The binder covers one helix of the target, together with the loops around it, on a surface dotted with glutamates. The target is the DNA mismatch repair protein MutT from the Patescibacteria group, or possibly one domain of it. The binder is a 69-residue minibinder that meets this surface with its first two helices.

Target sequence: MFANNVCKIGIDCIGVGVGALISNEENKVFLALRSQKAKNERGKWEIPGGAVEFGETLEEALHREVMEEFGVTVSVIKRFNIVDNILPEEHQHWVAQTFLCRIVSGTPRNCELEKCDQIGWFSLEEAEQLPLALVTIDDIAILKSELQ

Starting binder: SEEESRARLEAYFRMLFQINEALASFDVDLASPRARALRKAVRREVRKQGGPVSAEEVRARVRRLLREH

This is the structural model for those sequences.
Amino acid sequence: MFANNVCKIGIDCIGVGVGALISNEENKVFLALRSQKAKNERGKWEIPGGAVEFGETLEEALHREVMEEFGVTVSVIKRFNIVDNILPEEHQHWVAQTFLCRIVSGTPRNCELEKCDQIGWFSLEEAEQLPLALVTIDDIAILKSELQ
Amino acid sequence: SEEESRARLEAYFRMLFQINEALASFDVDLASPRARALRKAVRREVRKQGGPVSAEEVRARVRRLLREH
């Protein structure tokens, strides 16, 4: 009953996710390296984020994910992008709303060692040279075009 | 309204903080998968209840859920 009756979000139904495109005053972006133990997109760099829970708003989920994973509080500047995150080899389907953010409290640290191997700040040019997760590819490209 | 939305978000942050404080008070490693599962379980219960919850209630929920996990 328990595990077999739980809907596997993103597999049994389309999941809703959020992502934080966190930039700083140098126009660098904060990225995290997915663990080699991750269920998908192993060893790829991504913006912070995760699944929206039933009863959460998008911004509540965003703030929860960045606080729990990296120990920071952000201000949301704007909704940034909506991405059809379709991963056929993993049999997953997500719709992700990303947000442009700035850190207002805390210094990012890796609070979930089993999920994340590394964190860092990257210029947009540096980020483009990294193996990026799908949602992050789109957001980096858009941000670069907006900054020229 | 914007005032209601801000109040909702502030209450959400307070709940997140209270959950972590309770987990730490029981010596749960906040970076562990167990902590992540417990936070999720507590959030689900609080949402079903509706309305504001006290730090004491959050701690009681964490204590009970620790026995189940």

Every structure and change in binding described here comes from a computational prediction, and none has been measured. Each trial is made on the best design so far, called the parent sequence, and is compared with it.

## Trial 1: positions 8 and 9

If R8->N/L9->G is introduced, the predicted verdict for binding is severe impairment. In the parent sequence, R8 forms a salt bridge with the target's E60 and a hydrogen bond to its G55 backbone, while L9 rests against target E60 and H63. Asparagine lacks arginine's charge and reach, and glycine removes the leucine side chain while tending to loosen helices. The variant has no reliable placement on the target and is dropped.

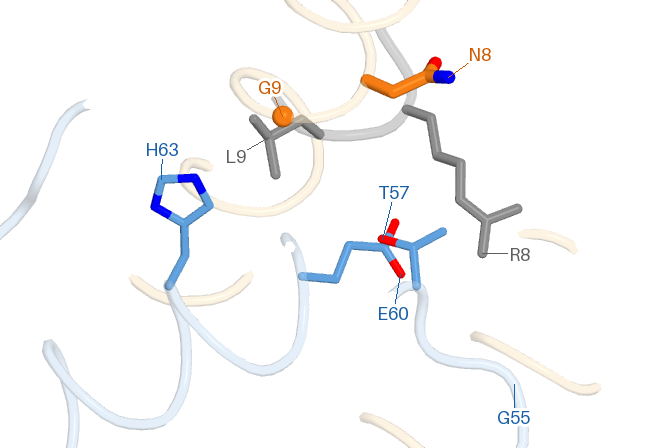
R8->N/L9->G near target G55, T57, E60 and H63, with old side chains in gray, new ones in orange and target residues in blue. Only one of the repeated predictions is pictured each time, with dashes for its possible hydrogen bonds; some don't hold up in repeat predictions, and the text doesn't count them.

## Trial 2: positions 9 and 39

With L9->Q/R39->I, the binder is predicted to bind far more weakly than the parent sequence. The leucine lying against target E60 and H63 turns polar, and helix 2 loses the arginine beside target E68. Isoleucine cannot complement a negative charge, so either mutation could be costly. No dependable bound structure emerges, and neither is kept.

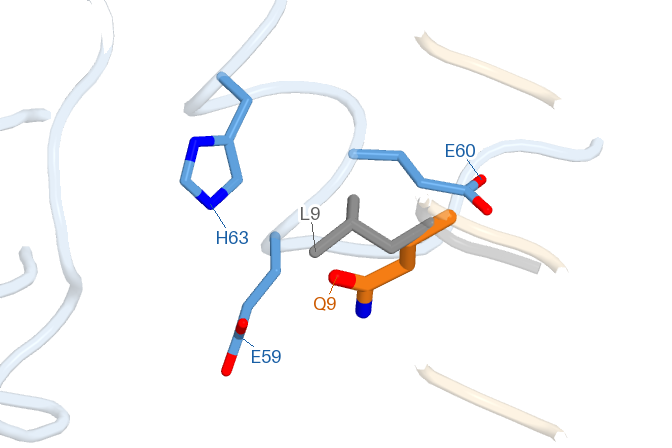
L9->Q laid onto the earlier design's pose, beside target E59, E60 and H63.

## Trial 3: positions 16 and 40

Under L16->Y/K40->E, modelled binding is much worse. L16 in helix 1 sits against the target's R64 and M67, where a tyrosine ring may be too bulky. K40 in helix 2 only grazes target E53, but glutamate there could repel it. Without a trustworthy pose these explanations stay tentative, and the parent sequence stands.

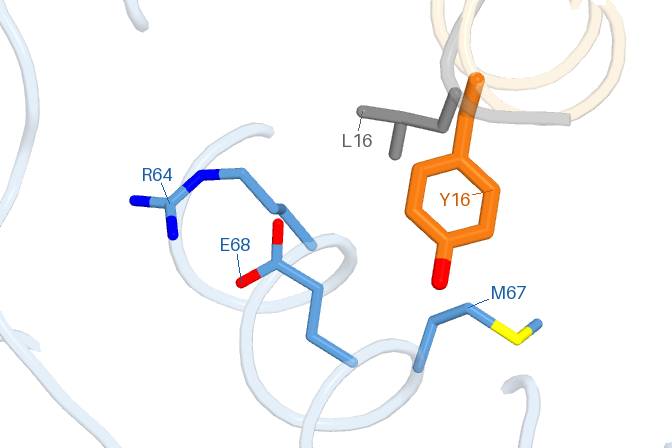
L16->Y beside target R64, M67 and E68.

## Trial 4: positions 17 and 24

If F17->V/A24->E were made, binding would be expected to improve. Neither original helix 1 residue has a persistent contact with the target. Afterwards, V17 just brushes the target's M67 and E24 still has no stable partner, so the contacts do not explain the gain. Both mutations enter the parent sequence.

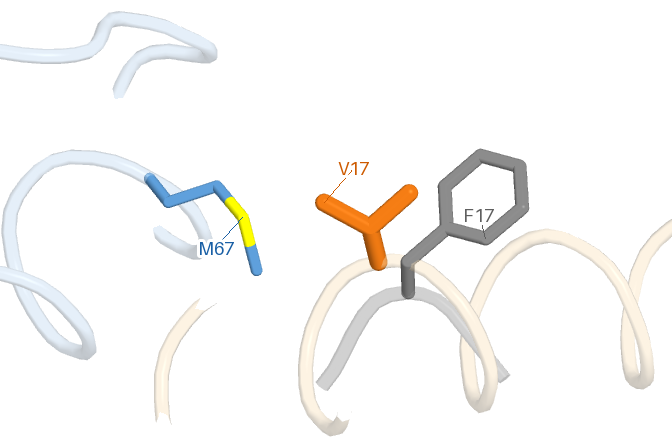
F17->V next to target M67.

## Trial 5: positions 12 and 16

If Y12->F/L16->I is introduced, the computed result is a large loss of binding. Y12 in helix 1 hydrogen-bonds to the target's E56 and lies against E56 and E60, and phenylalanine lacks the hydroxyl for that bond. Isoleucine branches closer to the backbone than leucine and may fit target R64 and M67 poorly. Mild as both look, the binding geometry becomes uncertain and the pair is discarded.

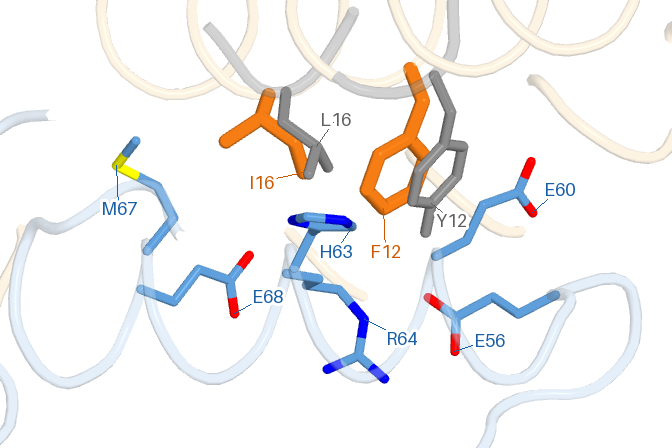
Y12->F/L16->I among target E56, E60, H63, R64, M67 and E68.

## Trial 6: positions 12 and 43

The Y12->W/R43->L variant is predicted to bind much more weakly than the parent sequence. Tryptophan replaces the hydroxyl-bearing ring near target E56 with a larger one. R43 in helix 2 forms salt bridges with the target's E53 and E68, despite lying against the positive R64, and leucine can supply neither bridge. No convincing pose remains to show which loss matters more, and both mutations are set aside.

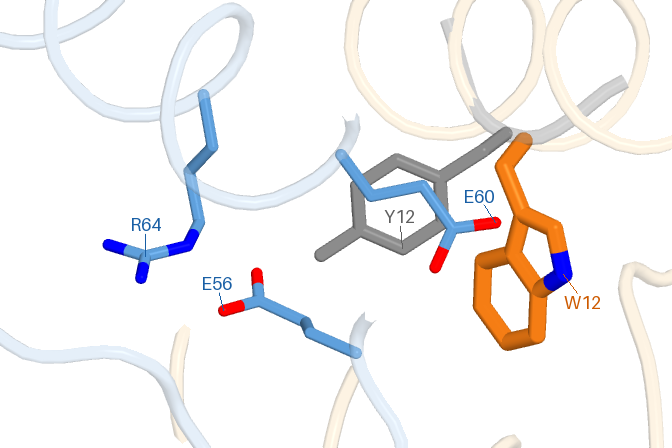
Y12->W laid onto the earlier design's pose, beside target E56, E60 and R64.

## Trial 7: positions 36 and 47

Under R36->F/R47->K, predicted binding is far worse. Both sites are in helix 2. Phenylalanine removes a like-charge encounter between R36 and the target's K115, but puts a greasy ring beside a charged loop. R47 leans on target F54 and hydrogen-bonds to its backbone, an arrangement the shorter lysine may not reproduce. The variant's position is unresolved, and the parent sequence is retained.

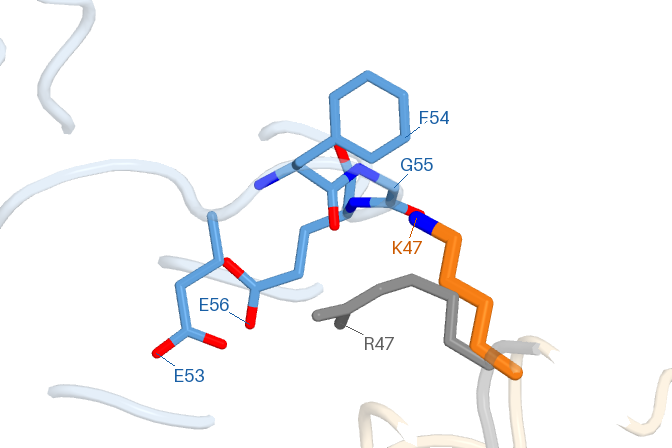
R47->K laid onto the earlier design's pose, beside target E53, F54, G55 and E56.

## Trial 8: positions 8 and 9

If R8->N/L9->Q were made, modelled binding would probably be compromised. N8 hardly reaches the target's E60, giving up arginine's salt bridge and its hydrogen bond to the G55 backbone. Q9 trades leucine's packing for a hydrogen bond to target E59, apparently too little compensation. The pair is not kept. It does fare better than trial 1, although the parent sequence also differs.

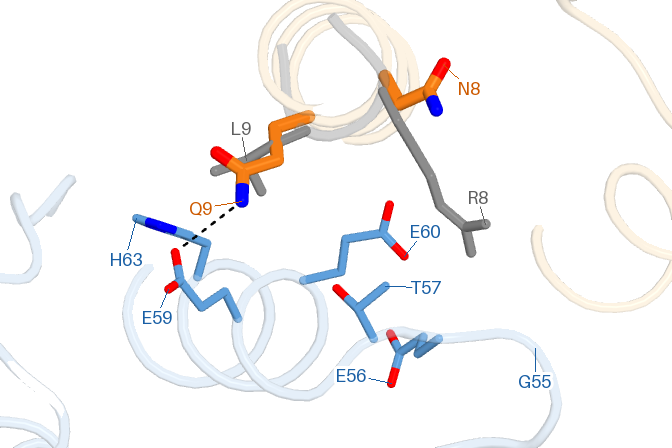
R8->N/L9->Q facing target G55, E56, T57, E59, E60 and H63.

## Trial 9: positions 9 and 39

If L9->D/R39->H is introduced, the predicted verdict is a steep decline in binding. Aspartate brings a negative charge to where leucine meets the target's E60 and H63. Histidine, shorter and mostly neutral, is a poor stand-in for the R39 salt bridge to target E68. Electrostatics plausibly works against both, though there is no reliable structure to check. Neither carries forward.

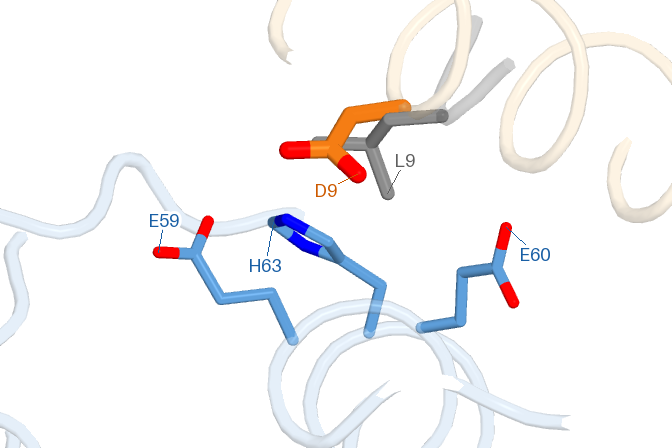
L9->D near target E59, E60 and H63.

## Trial 10: positions 9 and 12

With L9->S/Y12->F, the binder is expected to bind more weakly than the parent sequence. The small S9 loses leucine's hold on the target's E60 and H63. F12 still lies against target E60 and now meets R64, but its contact with E56 is gone, hydrogen bond included. A ring alone seems unable to do all of tyrosine's work, though serine may share the blame. The parent sequence stays.

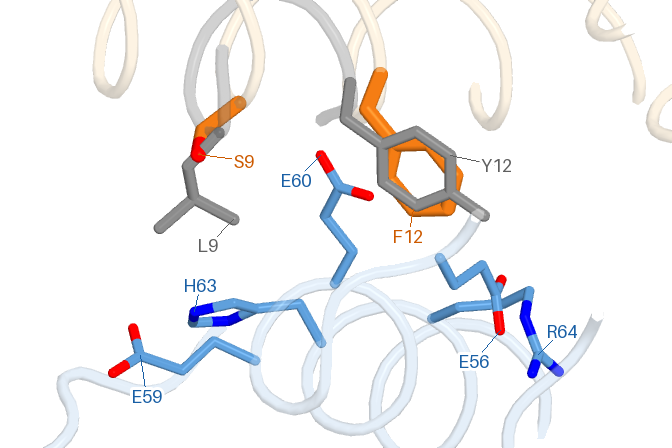
L9->S/Y12->F beside target E56, E59, E60, H63 and R64.

## Trial 11: positions 8 and 39

Under R8->E/R39->N, computed binding is much worse. The arginines paired with the target's E60 and E68 both disappear, and position 8 now presents an acid to an acid. Lost attraction and added repulsion are likely reasons why no well-defined complex is found. The variant is dropped.

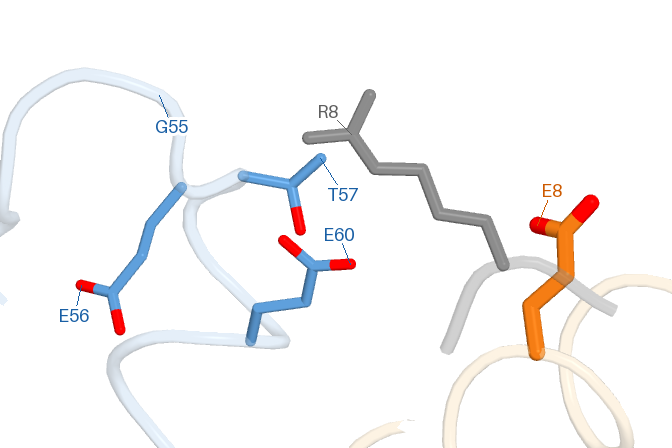
R8->E near target G55, E56, T57 and E60.

## Trial 12: positions 12 and 13

If Y12->Q/F13->Q were made, binding would be predicted to weaken. Q12 touches the target's E60 and hydrogen-bonds to its backbone, but leaves E56. F13, which in this parent sequence lies against target M67 and T73, gives way to a glutamine hydrogen-bonded to H63. Binder R47 also loses its hold on target F54. The new polar bonds apparently do not repay these losses, and the pair is not retained.

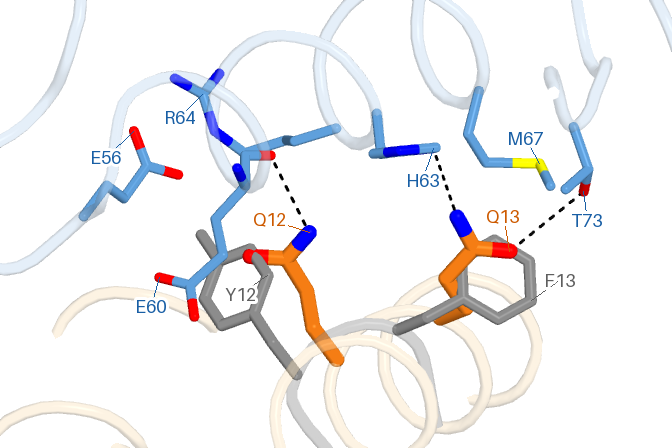
Y12->Q/F13->Q among target E56, E60, H63, R64, M67 and T73.

## Trial 13: positions 13 and 66

If F13->V/L66->K is introduced, the predicted verdict for binding is improvement. V13 sits against the target's H63 instead of M67 and T73, and binder L16 gains contact with H63 too. A smaller nonpolar side chain may let helix 1 settle more snugly. Position 66, in helix 3, has no lasting target contact either way, but an indirect contribution cannot be excluded. Both mutations join the parent sequence.

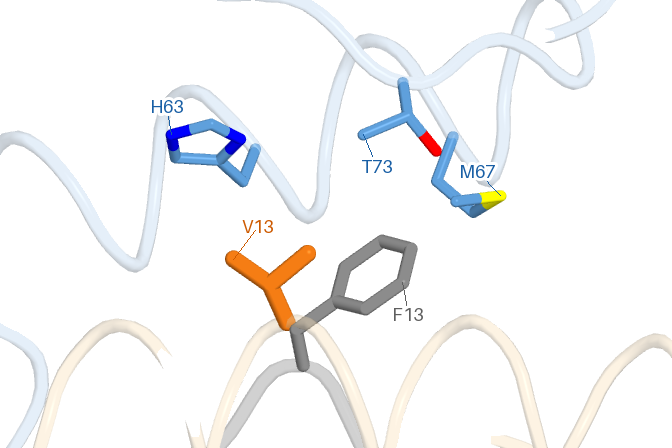
F13->V beside target H63, M67 and T73.

## Trial 14: positions 20 and 36

The N20->Q/R36->K variant is predicted to bind more strongly than the parent sequence. In helix 1, N20 only skims the target's M67, whereas the longer glutamine packs against it. R36 here forms a salt bridge with target E112 while sitting near the positive K115. K36 only brushes E112, losing both the bridge and the close like charge. Better packing or less repulsion could account for the gain, and both mutations are carried forward.

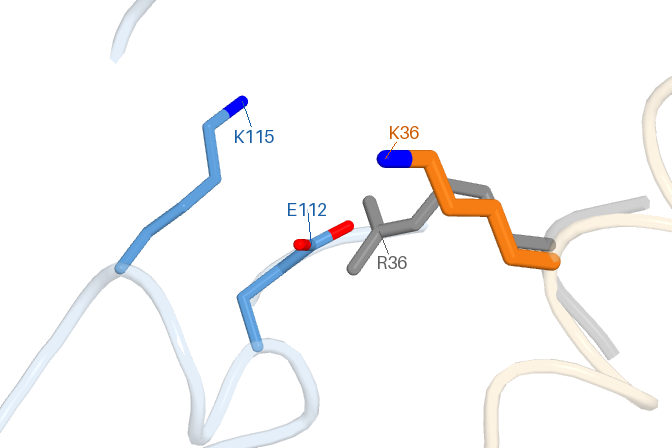
R36->K near target E112 and K115.

## Trial 15: positions 3 and 31

Under E3->D/A31->S, modelled binding is essentially unaffected. Position 3 in helix 1 stays acidic and has no regular target contact. In the binder's loop, S31 rests against the target's C111 and L113 just as alanine does, so the added hydroxyl seems to be tolerated without benefit. The parent sequence is unchanged.

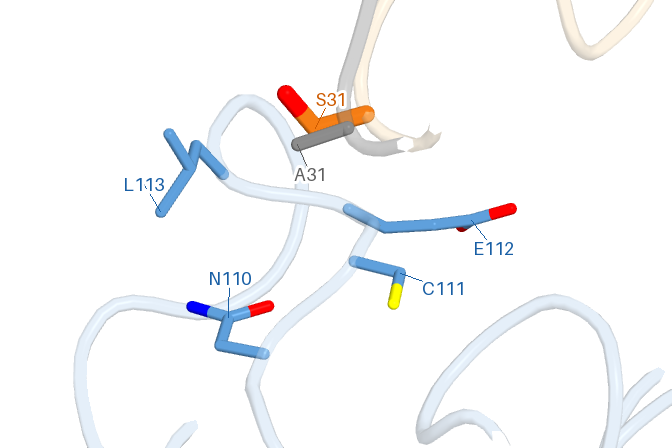
A31->S against target N110, C111, E112 and L113.

## Trial 16: positions 31 and 48

If A31->S/K48->A were made, predicted binding would stay about the same. S31 again preserves the contact with target C111 and L113. Position 48 in helix 2 engages the target as neither lysine nor alanine, which may be why losing its charge matters little. Neither mutation is adopted.

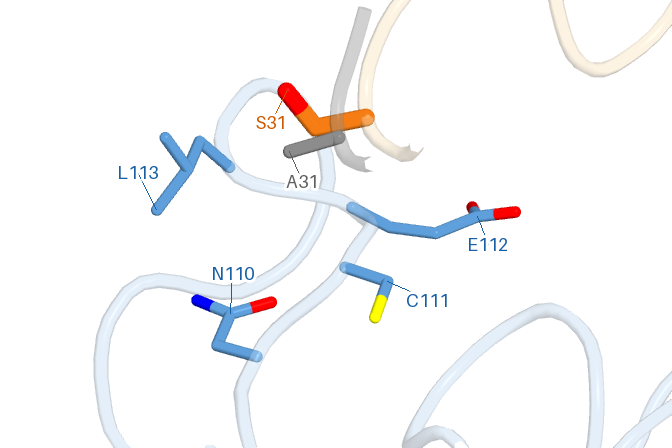
A31->S with target N110, C111, E112 and L113.

## What this target wants

The best design comes from trial 14 and carries F13->V/F17->V/N20->Q/A24->E/R36->K/L66->K. It is predicted to bind far better than the starting binder, with a confidently modelled interface.

Final binder: SEEESRARLEAYVRMLVQIQEALESFDVDLASPRAKALRKAVRREVRKQGGPVSAEEVRARVRRLKREH

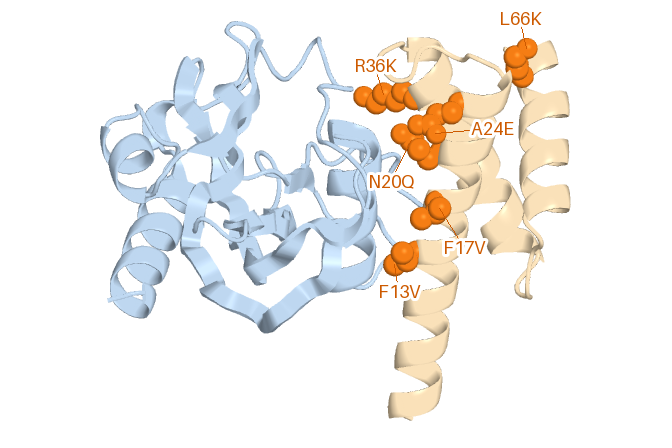
The final complex, with the target pale blue, the binder pale orange and side chains that differ from the start shown as orange spheres.

Since every trial changes two residues, preferences at single positions are inferences. The predictions favor arginines facing the target's acidic surface: R8 for target E60 and the G55 backbone, R39 beside E68, and R43 between E53 and E68. Binder R47 supplies a backbone hydrogen bond, to target G55 in the final model.

Along helix 1, they favor tyrosine at 12, whose hydroxyl reaches target E56, and leucines at 9 and 16, which finally cover target E59 and E60, and H63 and R64, respectively. A compact valine at 13 suits target H63, and glutamine at 20 reaches M67. Binder E24 forms a salt bridge with target R109 in the final model, although it has none when first introduced. Position 31 accepts either alanine or serine against target C111 and L113, and lysine serves at 36.

The predictions disfavor acids facing the target's glutamates, shortening or neutralizing the arginines at 8, 39, 43 and 47, and making position 9 tiny or polar. Even conservative swaps at 12 and 16 deserve caution, since every variant that alters either is predicted to bind more weakly.